Mutating a minibinder against a Nudix hydrolase domain

The binder covers a patch of the target made mostly of strands and loops, where aromatic side chains lie among polar groups and exposed backbone. The target is a Nudix hydrolase domain-containing protein, and the binder is a helical minibinder of 66 residues.

Target sequence: MALFNVRVYGILLDSQKRILVSDEFIRGNYFTKFPGGGLEFGEGTRDCLKREFKEETNLDVTIGDHIYTTDFFQISAFNNVDQIISIYYFAYAAEPIPLATKTALFDFQPHQVADPKGESEVFRWIAWKDLKEESVSLPIDKVVVKMLKEGKIPIKVRSIH

Starting binder: MERLREILRERGDPYDLEEVIRNAALIGSFSDEMLEFLREYAAANGEVRLSPAQVLAIHKEAAEEQ

Backbone model:
């Protein structure tokens, strides 16, 4: 039986107009995506994204404006059965942001990718001026990047007090 | 595509090229052109085993070809 699987992702924008991405290694596959994850029963989408950021980065983020919710059919890449709905918000964290990041694509230490059945992630900042569809790996994330870069969504640079 | 031929020239372990292709197709991280090339390569060369460095290089190539 096919189910709905709701995924919530965050565009974490800092005061220098940089956007945070996650480079992931999962069982021999490398890809870049925005931080986030699956909605759990009993939470709202904004609370979901706060929880996912805390789990993945240990950051306490403030959830900003909604960016996009997918309005076309998507099937899960993992089970090829479930229908995916993807929801995107801006997110902000208090600066200075205490998150270790890399500058090069897929810059994993050897131990992070040593297990062929393992999973790891590293984070990178991408300056707004350098952000393009090729900066992210997944088709839906590319759609969001295109929307952001075409000026269809107001971009605010702010600090959290 | 010539970079991909160079990356694929050697054999390694423990990754299977067919599984790399399958997962990338499901995820949507490789272009159609890249998938077609890799599928043709796998068909022509039988079992292709790859090192971690080769798999990383392939994924970096996918990110750069977009």
């Amino acid at each position: 039986m096919a189910l709905f699987n709701v995924r919530v992702y965050g565009i974490l924008l800092d005061s220098q107009k940089r956007i945070l991405v996650s480079d992931e290694f999962i069982r021999g596959n490398y890809f870049t995506k925005f931080p986030g994850g699956g909605l759990e029963f009993g939470e709202g989408t904004r609370d979901c994204l706060k929880r996912e950021f805390k789990e993945e980065t240990n950051l306490d983020v403030t959830i900003g404006d909604h960016i996009y919710t997918t309005d076309f059919f998507q099937i899960s890449a993992f089970n090829n059965v479930d229908q995916i709905i993807s929801i995107y918000y801006f997110a902000y964290a208090a600066e200075p942001i205490p998150l270790a990041t890399k500058t090069a694509l897929f810059d994993f230490q050897p131990h992070q990718v040593a297990d062929p059945k393992g999973e790891s992630e590293v984070f990178r900042w991408i300056a707004w001026k350098d952000l393009k569809e090729e900066s992210v790996s997944l088709p839906i994330d590319k759609v969001v990047v295109k929307m952001l870069k075409e000026g269809k969504i107001p971009i605010k640079v702010r600090s959290i007090h | 595509m010539e970079r991909l031929r160079e990356i694929l020239r050697e054999r390694g372990d423990p990754y299977d090229l067919e599984e790399v292709i399958r997962n990338a197709a499901l995820i949507g991280s490789f272009s159609d052109e890249m998938l077609e090339f890799l599928r043709e390569y796998a068909a022509a060369n039988g079992e292709v085993r790859l090192s971690p460095a080769q798999v990383l290089a392939i994924h970096k190539e996918a990110a750069e070809e977009q």

All structures and outcomes here are computed, and none has been checked by experiment.

At the start, binder helix 2 rests on target Asn29 and Phe31, helix 4 lies against target Tyr30 and Phe106, and a binder loop reaches target Gly28 and Pro116. Each round mutates the reference, meaning the best design so far.

1. Is binding to the target preserved with Leu56 to Gln and His59 to Tyr? Prediction: no, it is greatly reduced. In helix 4, Leu56 packs against target Tyr30 and Phe106, while His59 touches target Asn29 and Tyr30 and hydrogen-bonds to the Tyr30 backbone. The variant has no reliable placement. A polar amide may suit the aromatic patch poorly, or tyrosine may be too long for the histidine's place.

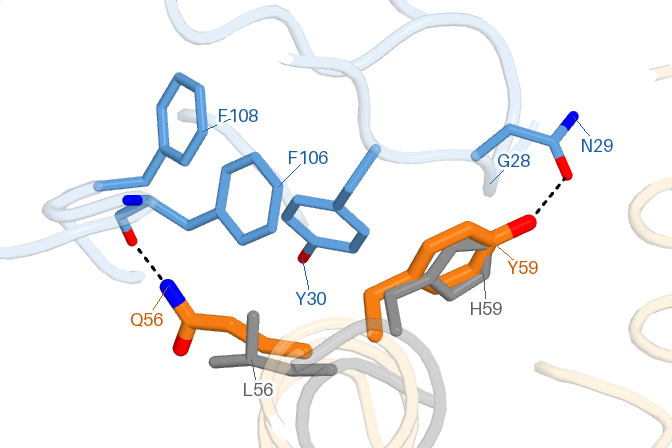
Leu56 to Gln and His59 to Tyr near target Tyr30 and Phe106, with old side chains gray, new ones orange and target residues blue. Dashes in these pictures mark polar contacts in a single prediction; a bond that most other predictions lack is treated as absent in the text.

2. Lys60 to Asp with Ala63 to Val would impair recognition of the target: true? Prediction: true, and severely. Both sit in helix 4, where Lys60 lies against target Phe106 and Ala63 only grazes target Leu105 and Glu134. No convincing complex forms in the model. Aspartate lacks lysine's long hydrocarbon stem, which may matter, though branched valine is also less comfortable in a helix.

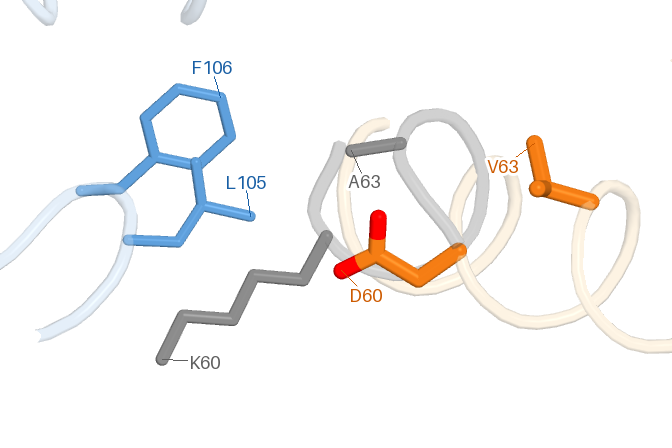
Lys60 to Asp and Ala63 to Val, overlaid on the reference pose near target Leu105 and Phe106.

3. Do Pro14 to Gly and Lys60 to Phe favour or disfavour binding? Prediction: they strongly disfavour it. The reference has loop residue Pro14 against target Pro116 and Lys60 against target Phe106, whereas the variant's position is uncertain. Glycine could loosen the loop, and a rigid ring may not fit where flexible lysine does.

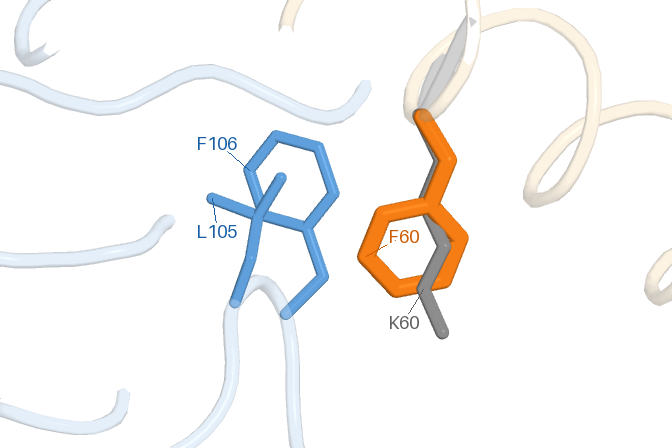
Lys60 to Phe, overlaid on the reference pose beside target Leu105 and Phe106.

4. Does binding get worse or better with Ile27 to Phe and His59 to Leu? Prediction: much worse, most likely. Ile27, in helix 2, contacts target Asn29 and Phe31. Leucine at 59 cannot make histidine's side-chain hydrogen bond, but with no dependable model of the complex, this pair alone cannot show which mutation is responsible.

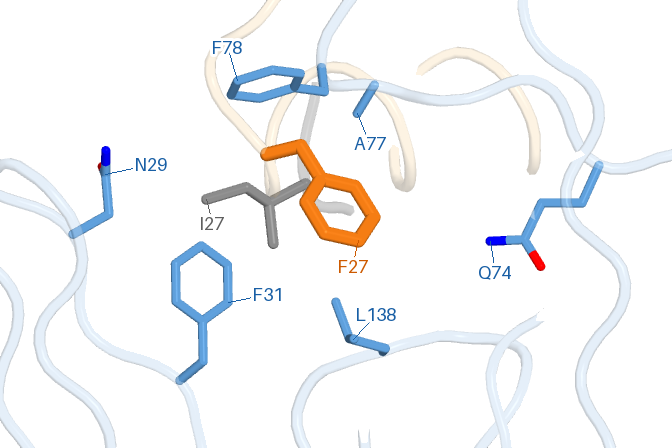
Ile27 to Phe among target Asn29, Phe31, Ala77 and Phe78.

5. Is binding lower or higher after His59 to Asn and Lys60 to Glu? Prediction: far lower. These neighbours normally cover target Asn29, Tyr30 and Phe106, and the variant finds no settled position. Asparagine remains polar but lacks the ring, while glutamate reverses the charge at 60. Either could weaken the hold of helix 4.

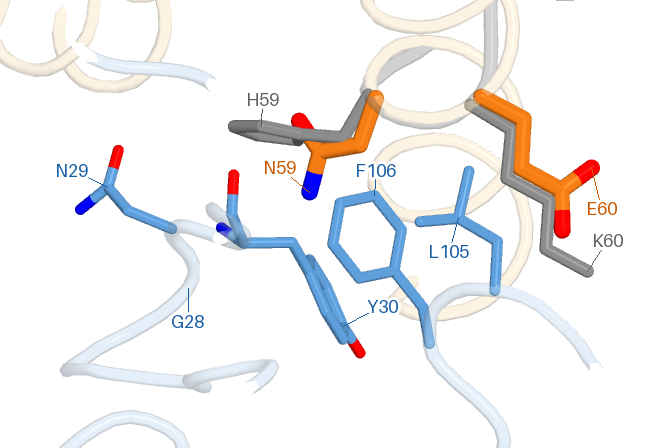
His59 to Asn and Lys60 to Glu, overlaid on the reference pose near target Tyr30 and Phe106.

6. Is binding preserved with Leu26 to Asn and Ile27 to Tyr? Prediction: preserved and improved. In helix 2, Leu26 only brushes target Ala77, whereas Asn26 hydrogen-bonds to its backbone. Tyr27 keeps the contacts with target Asn29 and Phe31 and adds Ala77 and Phe78. The new bond and broader aromatic packing plausibly outweigh the loss of packing between binder Pro14 and target Pro116, and between binder Val55 and target Tyr30. Both mutations enter the reference.

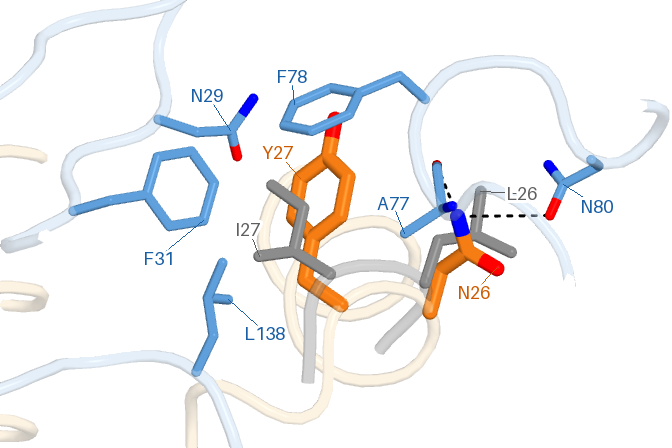
Leu26 to Asn and Ile27 to Tyr near target Phe31, Ala77 and Phe78.

7. Tyr15 to Glu with His59 to Phe would impair recognition: true? Prediction: true, by a wide margin. Loop residue Tyr15 lies against target Gly28 and Pro116. His59 still packs against target Asn29 and Tyr30, though this reference lacks its earlier hydrogen bond. The variant cannot be placed with confidence. Glutamate removes a ring that suits proline, and phenylalanine removes histidine's polarity, so either may contribute.

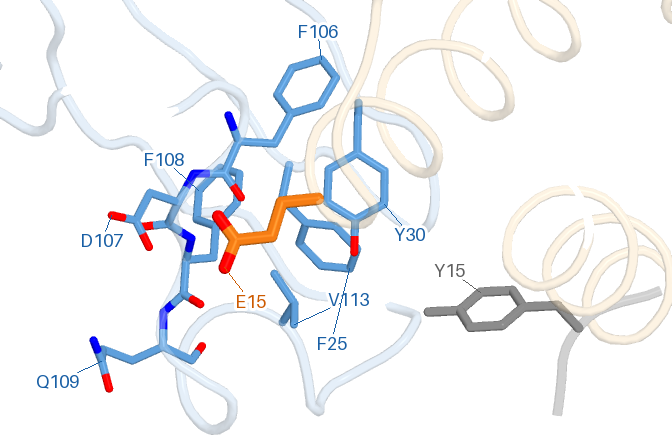
Tyr15 to Glu, overlaid on the reference pose near target Phe25, Tyr30 and Val113.

8. Do Tyr15 to His and Lys60 to Leu favour or disfavour binding? Prediction: they disfavour it heavily. No trustworthy arrangement replaces Tyr15 on target Gly28 and Pro116 or Lys60, now on target Leu105 and Phe106. Histidine offers a smaller ring, and leucine offers hydrocarbon without lysine's reach or charge. Keeping part of each residue's character seems insufficient for this pair.

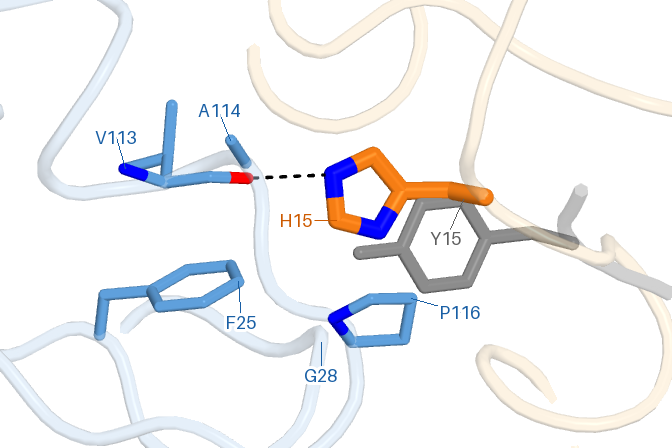
Tyr15 to His beside target Phe25, Gly28 and Pro116.

9. Does binding get worse or better with Asn26 to His and Gln66 to Asn? Prediction: worse, most likely. His26 retains the hydrogen bond to the target Ala77 backbone and adds packing against Ala77 and Asn80. At the binder's C-terminus, Asn66 still touches target Glu134 but loses the hydrogen bond Gln66 makes to target Lys142. The shorter amide's reach may explain the decline, although a cost from histidine cannot be excluded.

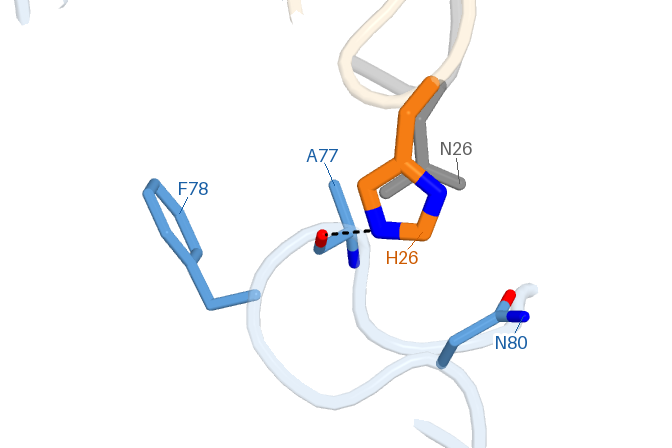
Asn26 to His near target Ala77, Phe78 and Asn80.

10. Is binding lower or higher after Tyr27 to His and Gly28 to Tyr? Prediction: much lower. Binder Tyr27 spans target Asn29, Phe31, Ala77 and Phe78, and binder Gly28, in the following loop, barely meets target Ser137 and Pro139. The model leaves the variant's position unresolved. Histidine may cover the aromatic patch less well, and replacing glycine may crowd or strain the turn.

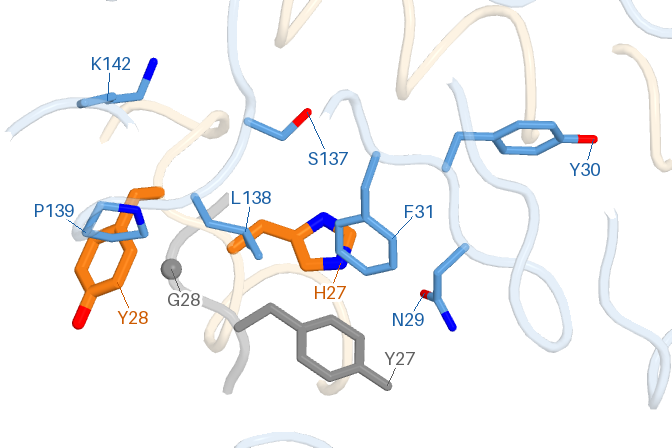
Tyr27 to His and Gly28 to Tyr, overlaid on the reference pose near target Phe31, Ser137 and Pro139.

11. Is binding preserved with Tyr27 to Phe and Lys60 to Arg? Prediction: yes, essentially preserved. Phe27 touches the same target residues as tyrosine, suggesting the hydroxyl is dispensable. Arg60 stays against target Phe106 and trades packing on Leu105 for hydrogen bonds to the backbone of both, while binder Val55 regains target Tyr30. The added contacts bring no clear gain, so the reference stays. Tolerance of Phe27 here casts suspicion on Leu59 in round 4, though the surrounding sequence differs.

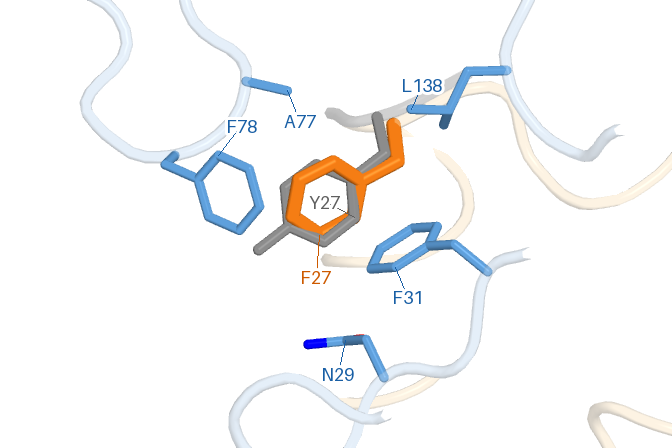
Tyr27 to Phe among target Asn29, Phe31, Ala77 and Phe78.

12. Ser29 to Asn with Ala63 to Asp would impair recognition: true? Prediction: true, and drastically. Binder Ser29, in a loop, only skims target Phe31, Ser137 and Leu138, and Ala63 is similarly marginal. Such slight contacts do not explain why the variant has no reliable placement. Repulsion between Asp63 and target Glu134 is one possibility.

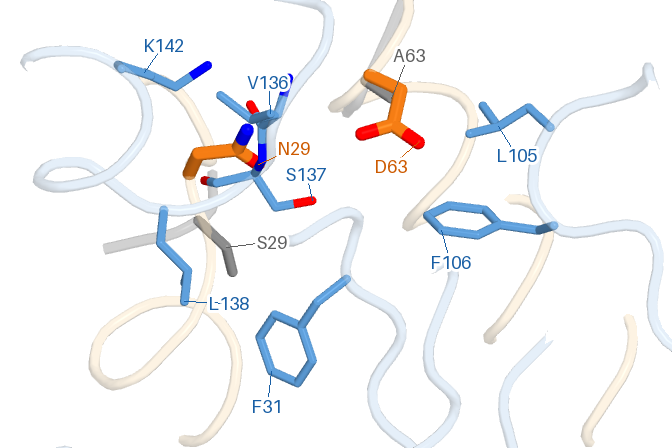
Ser29 to Asn and Ala63 to Asp, overlaid on the reference pose near target Phe31, Leu105 and Ser137.

13. Do Asn26 to Val and Leu56 to Phe favour or disfavour binding? Prediction: they sharply disfavour it. Valine cannot reproduce the side-chain hydrogen bond to target Ala77, and phenylalanine may be too bulky for leucine's seat on target Tyr30 and Phe106. No credible complex emerges to separate these explanations.

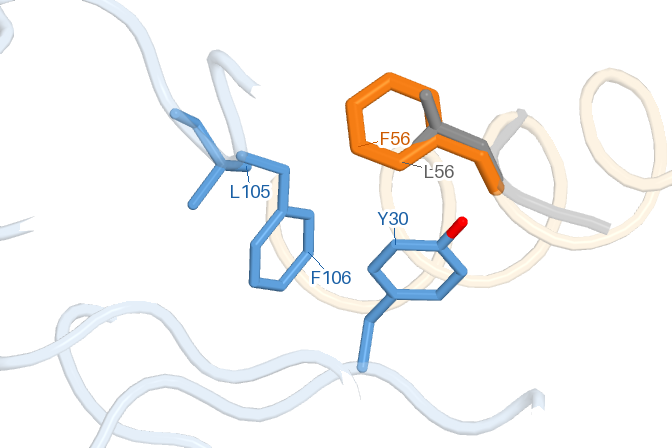
Leu56 to Phe, overlaid on the reference pose beside target Tyr30 and Phe106.

14. Does binding get worse or better with Tyr15 to Leu and Asn26 to Ile? Prediction: far worse, most likely. The mutations remove both the ring against target Gly28 and Pro116 and the amide bonded to target Ala77. The variant's position is doubtful, suggesting that aliphatic bulk cannot stand in for both interactions.

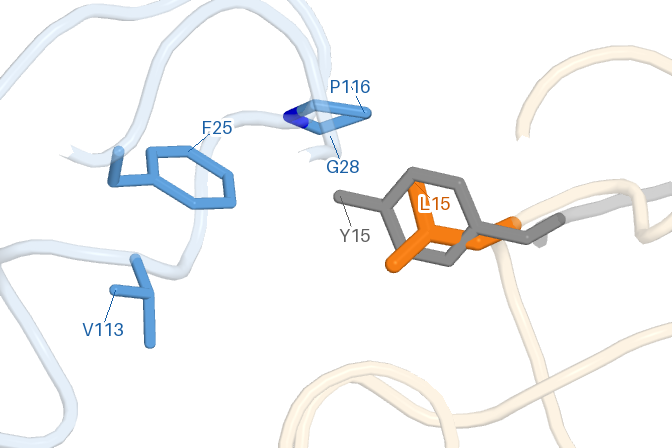
Tyr15 to Leu near target Gly28, Val113 and Pro116.

15. Is binding lower or higher after Asn26 to Ala and His59 to Leu? Prediction: very much lower. Alanine gives up the bond to target Ala77, leucine replaces the ring against target Asn29 and Tyr30, and no dependable complex results. Leu59 has now accompanied a steep decline with different partner mutations, which implicates it without isolating it.

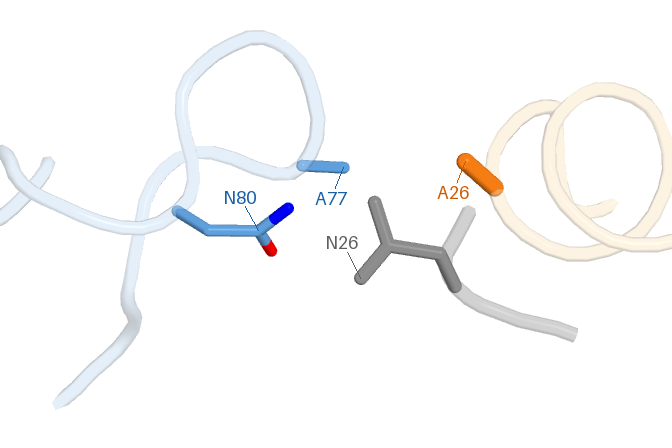
Asn26 to Ala, overlaid on the reference pose beside target Ala77 and Asn80.

16. Is binding preserved with Asn26 to Val and Tyr27 to Trp? Prediction: no, it is reduced. Val26 packs against target Ala77 without the hydrogen bond. Trp27 keeps target Phe31, Ala77 and Phe78 but exchanges Asn29 for Leu138. Either the missing bond or the larger ring could be costly. Since this variant still docks with Val26, Phe56 probably contributes to the larger decline in round 13.

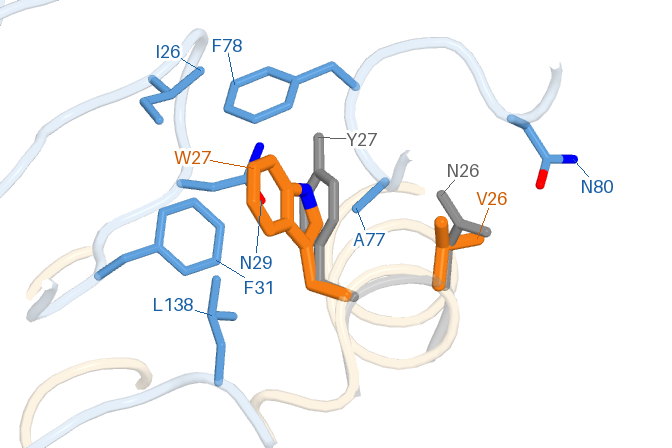
Asn26 to Val and Tyr27 to Trp near target Phe31, Ala77 and Leu138.

17. Pro14 to Asn with Val55 to Glu would impair recognition: true? Prediction: true, and badly. Pro14 now only grazes target Pro116, and Val55, in helix 4, hardly reaches target Gly28 and Tyr30. These contacts say little about why the variant cannot be placed reliably. An altered loop shape or a charge beside the target's ring might be responsible.

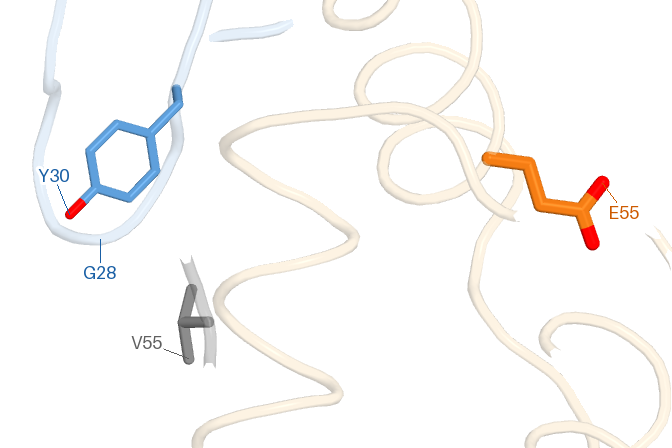
Val55 to Glu, overlaid on the reference pose near target Gly28 and Tyr30.

18. Do Pro14 to Thr and Ser29 to Thr favour or disfavour binding? Prediction: they favour it. Both loop positions go from glancing contact to real packing, binder Thr14 against target Pro116 and binder Thr29 against target Phe31. Threonine's compact branch may fill small gaps while keeping a hydroxyl for solvent, though the credit cannot be divided. Both mutations are carried forward.

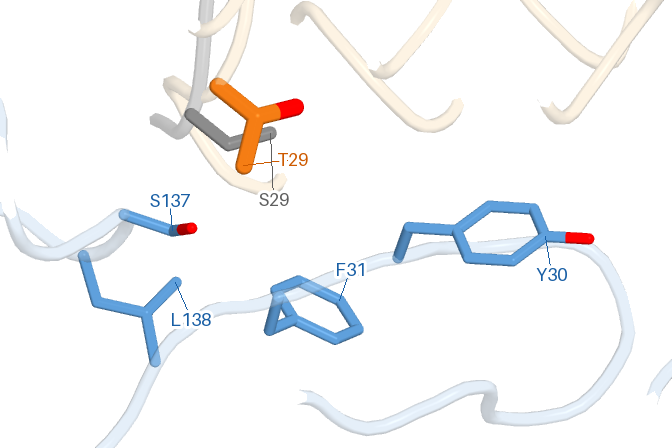
Ser29 to Thr beside target Phe31, Ser137 and Leu138.

The round 18 design is the best overall, combining Pro14 to Thr, Leu26 to Asn, Ile27 to Tyr and Ser29 to Thr. Its interface is confidently modelled, and its predicted binding is far better than the starting binder's.

Final binder: MERLREILRERGDTYDLEEVIRNAANYGTFSDEMLEFLREYAAANGEVRLSPAQVLAIHKEAAEEQ

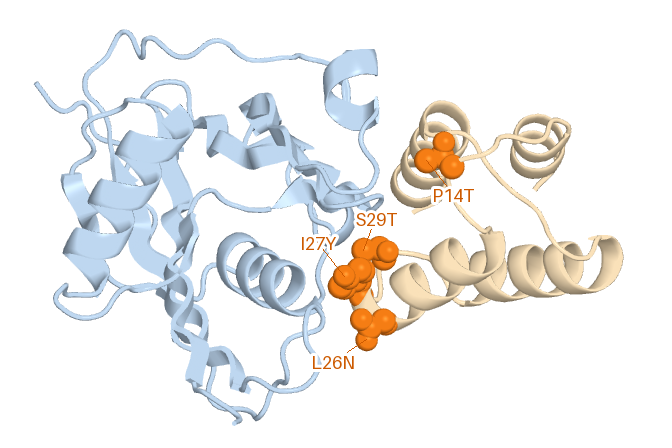
The whole final complex, with the target pale blue, the binder pale orange and side chains that differ from the start as orange spheres.

What the predictions favour is, first, a tyrosine or phenylalanine ring at binder position 27, spanning target Asn29, Phe31, Ala77 and Phe78. Beside it, position 26 suits a hydrogen-bond partner for the target Ala77 backbone, with asparagine in the best design. Threonines at binder positions 14 and 29 add packing against target Pro116 and Phe31, and Tyr15 covers target Gly28 and Pro116.

In helix 4, the predictions favour keeping Leu56 and His59 on target Tyr30, and a long, positive lysine or arginine at 60 on target Phe106. Gln66 is worth keeping near target Glu134. They discourage replacing binder Tyr15, Leu56 or His59, putting nonpolar residues at 26, adding bulk at 28, or introducing acids at 55, 60 or 63. Because every mutation comes paired with another, each of these preferences remains an inference.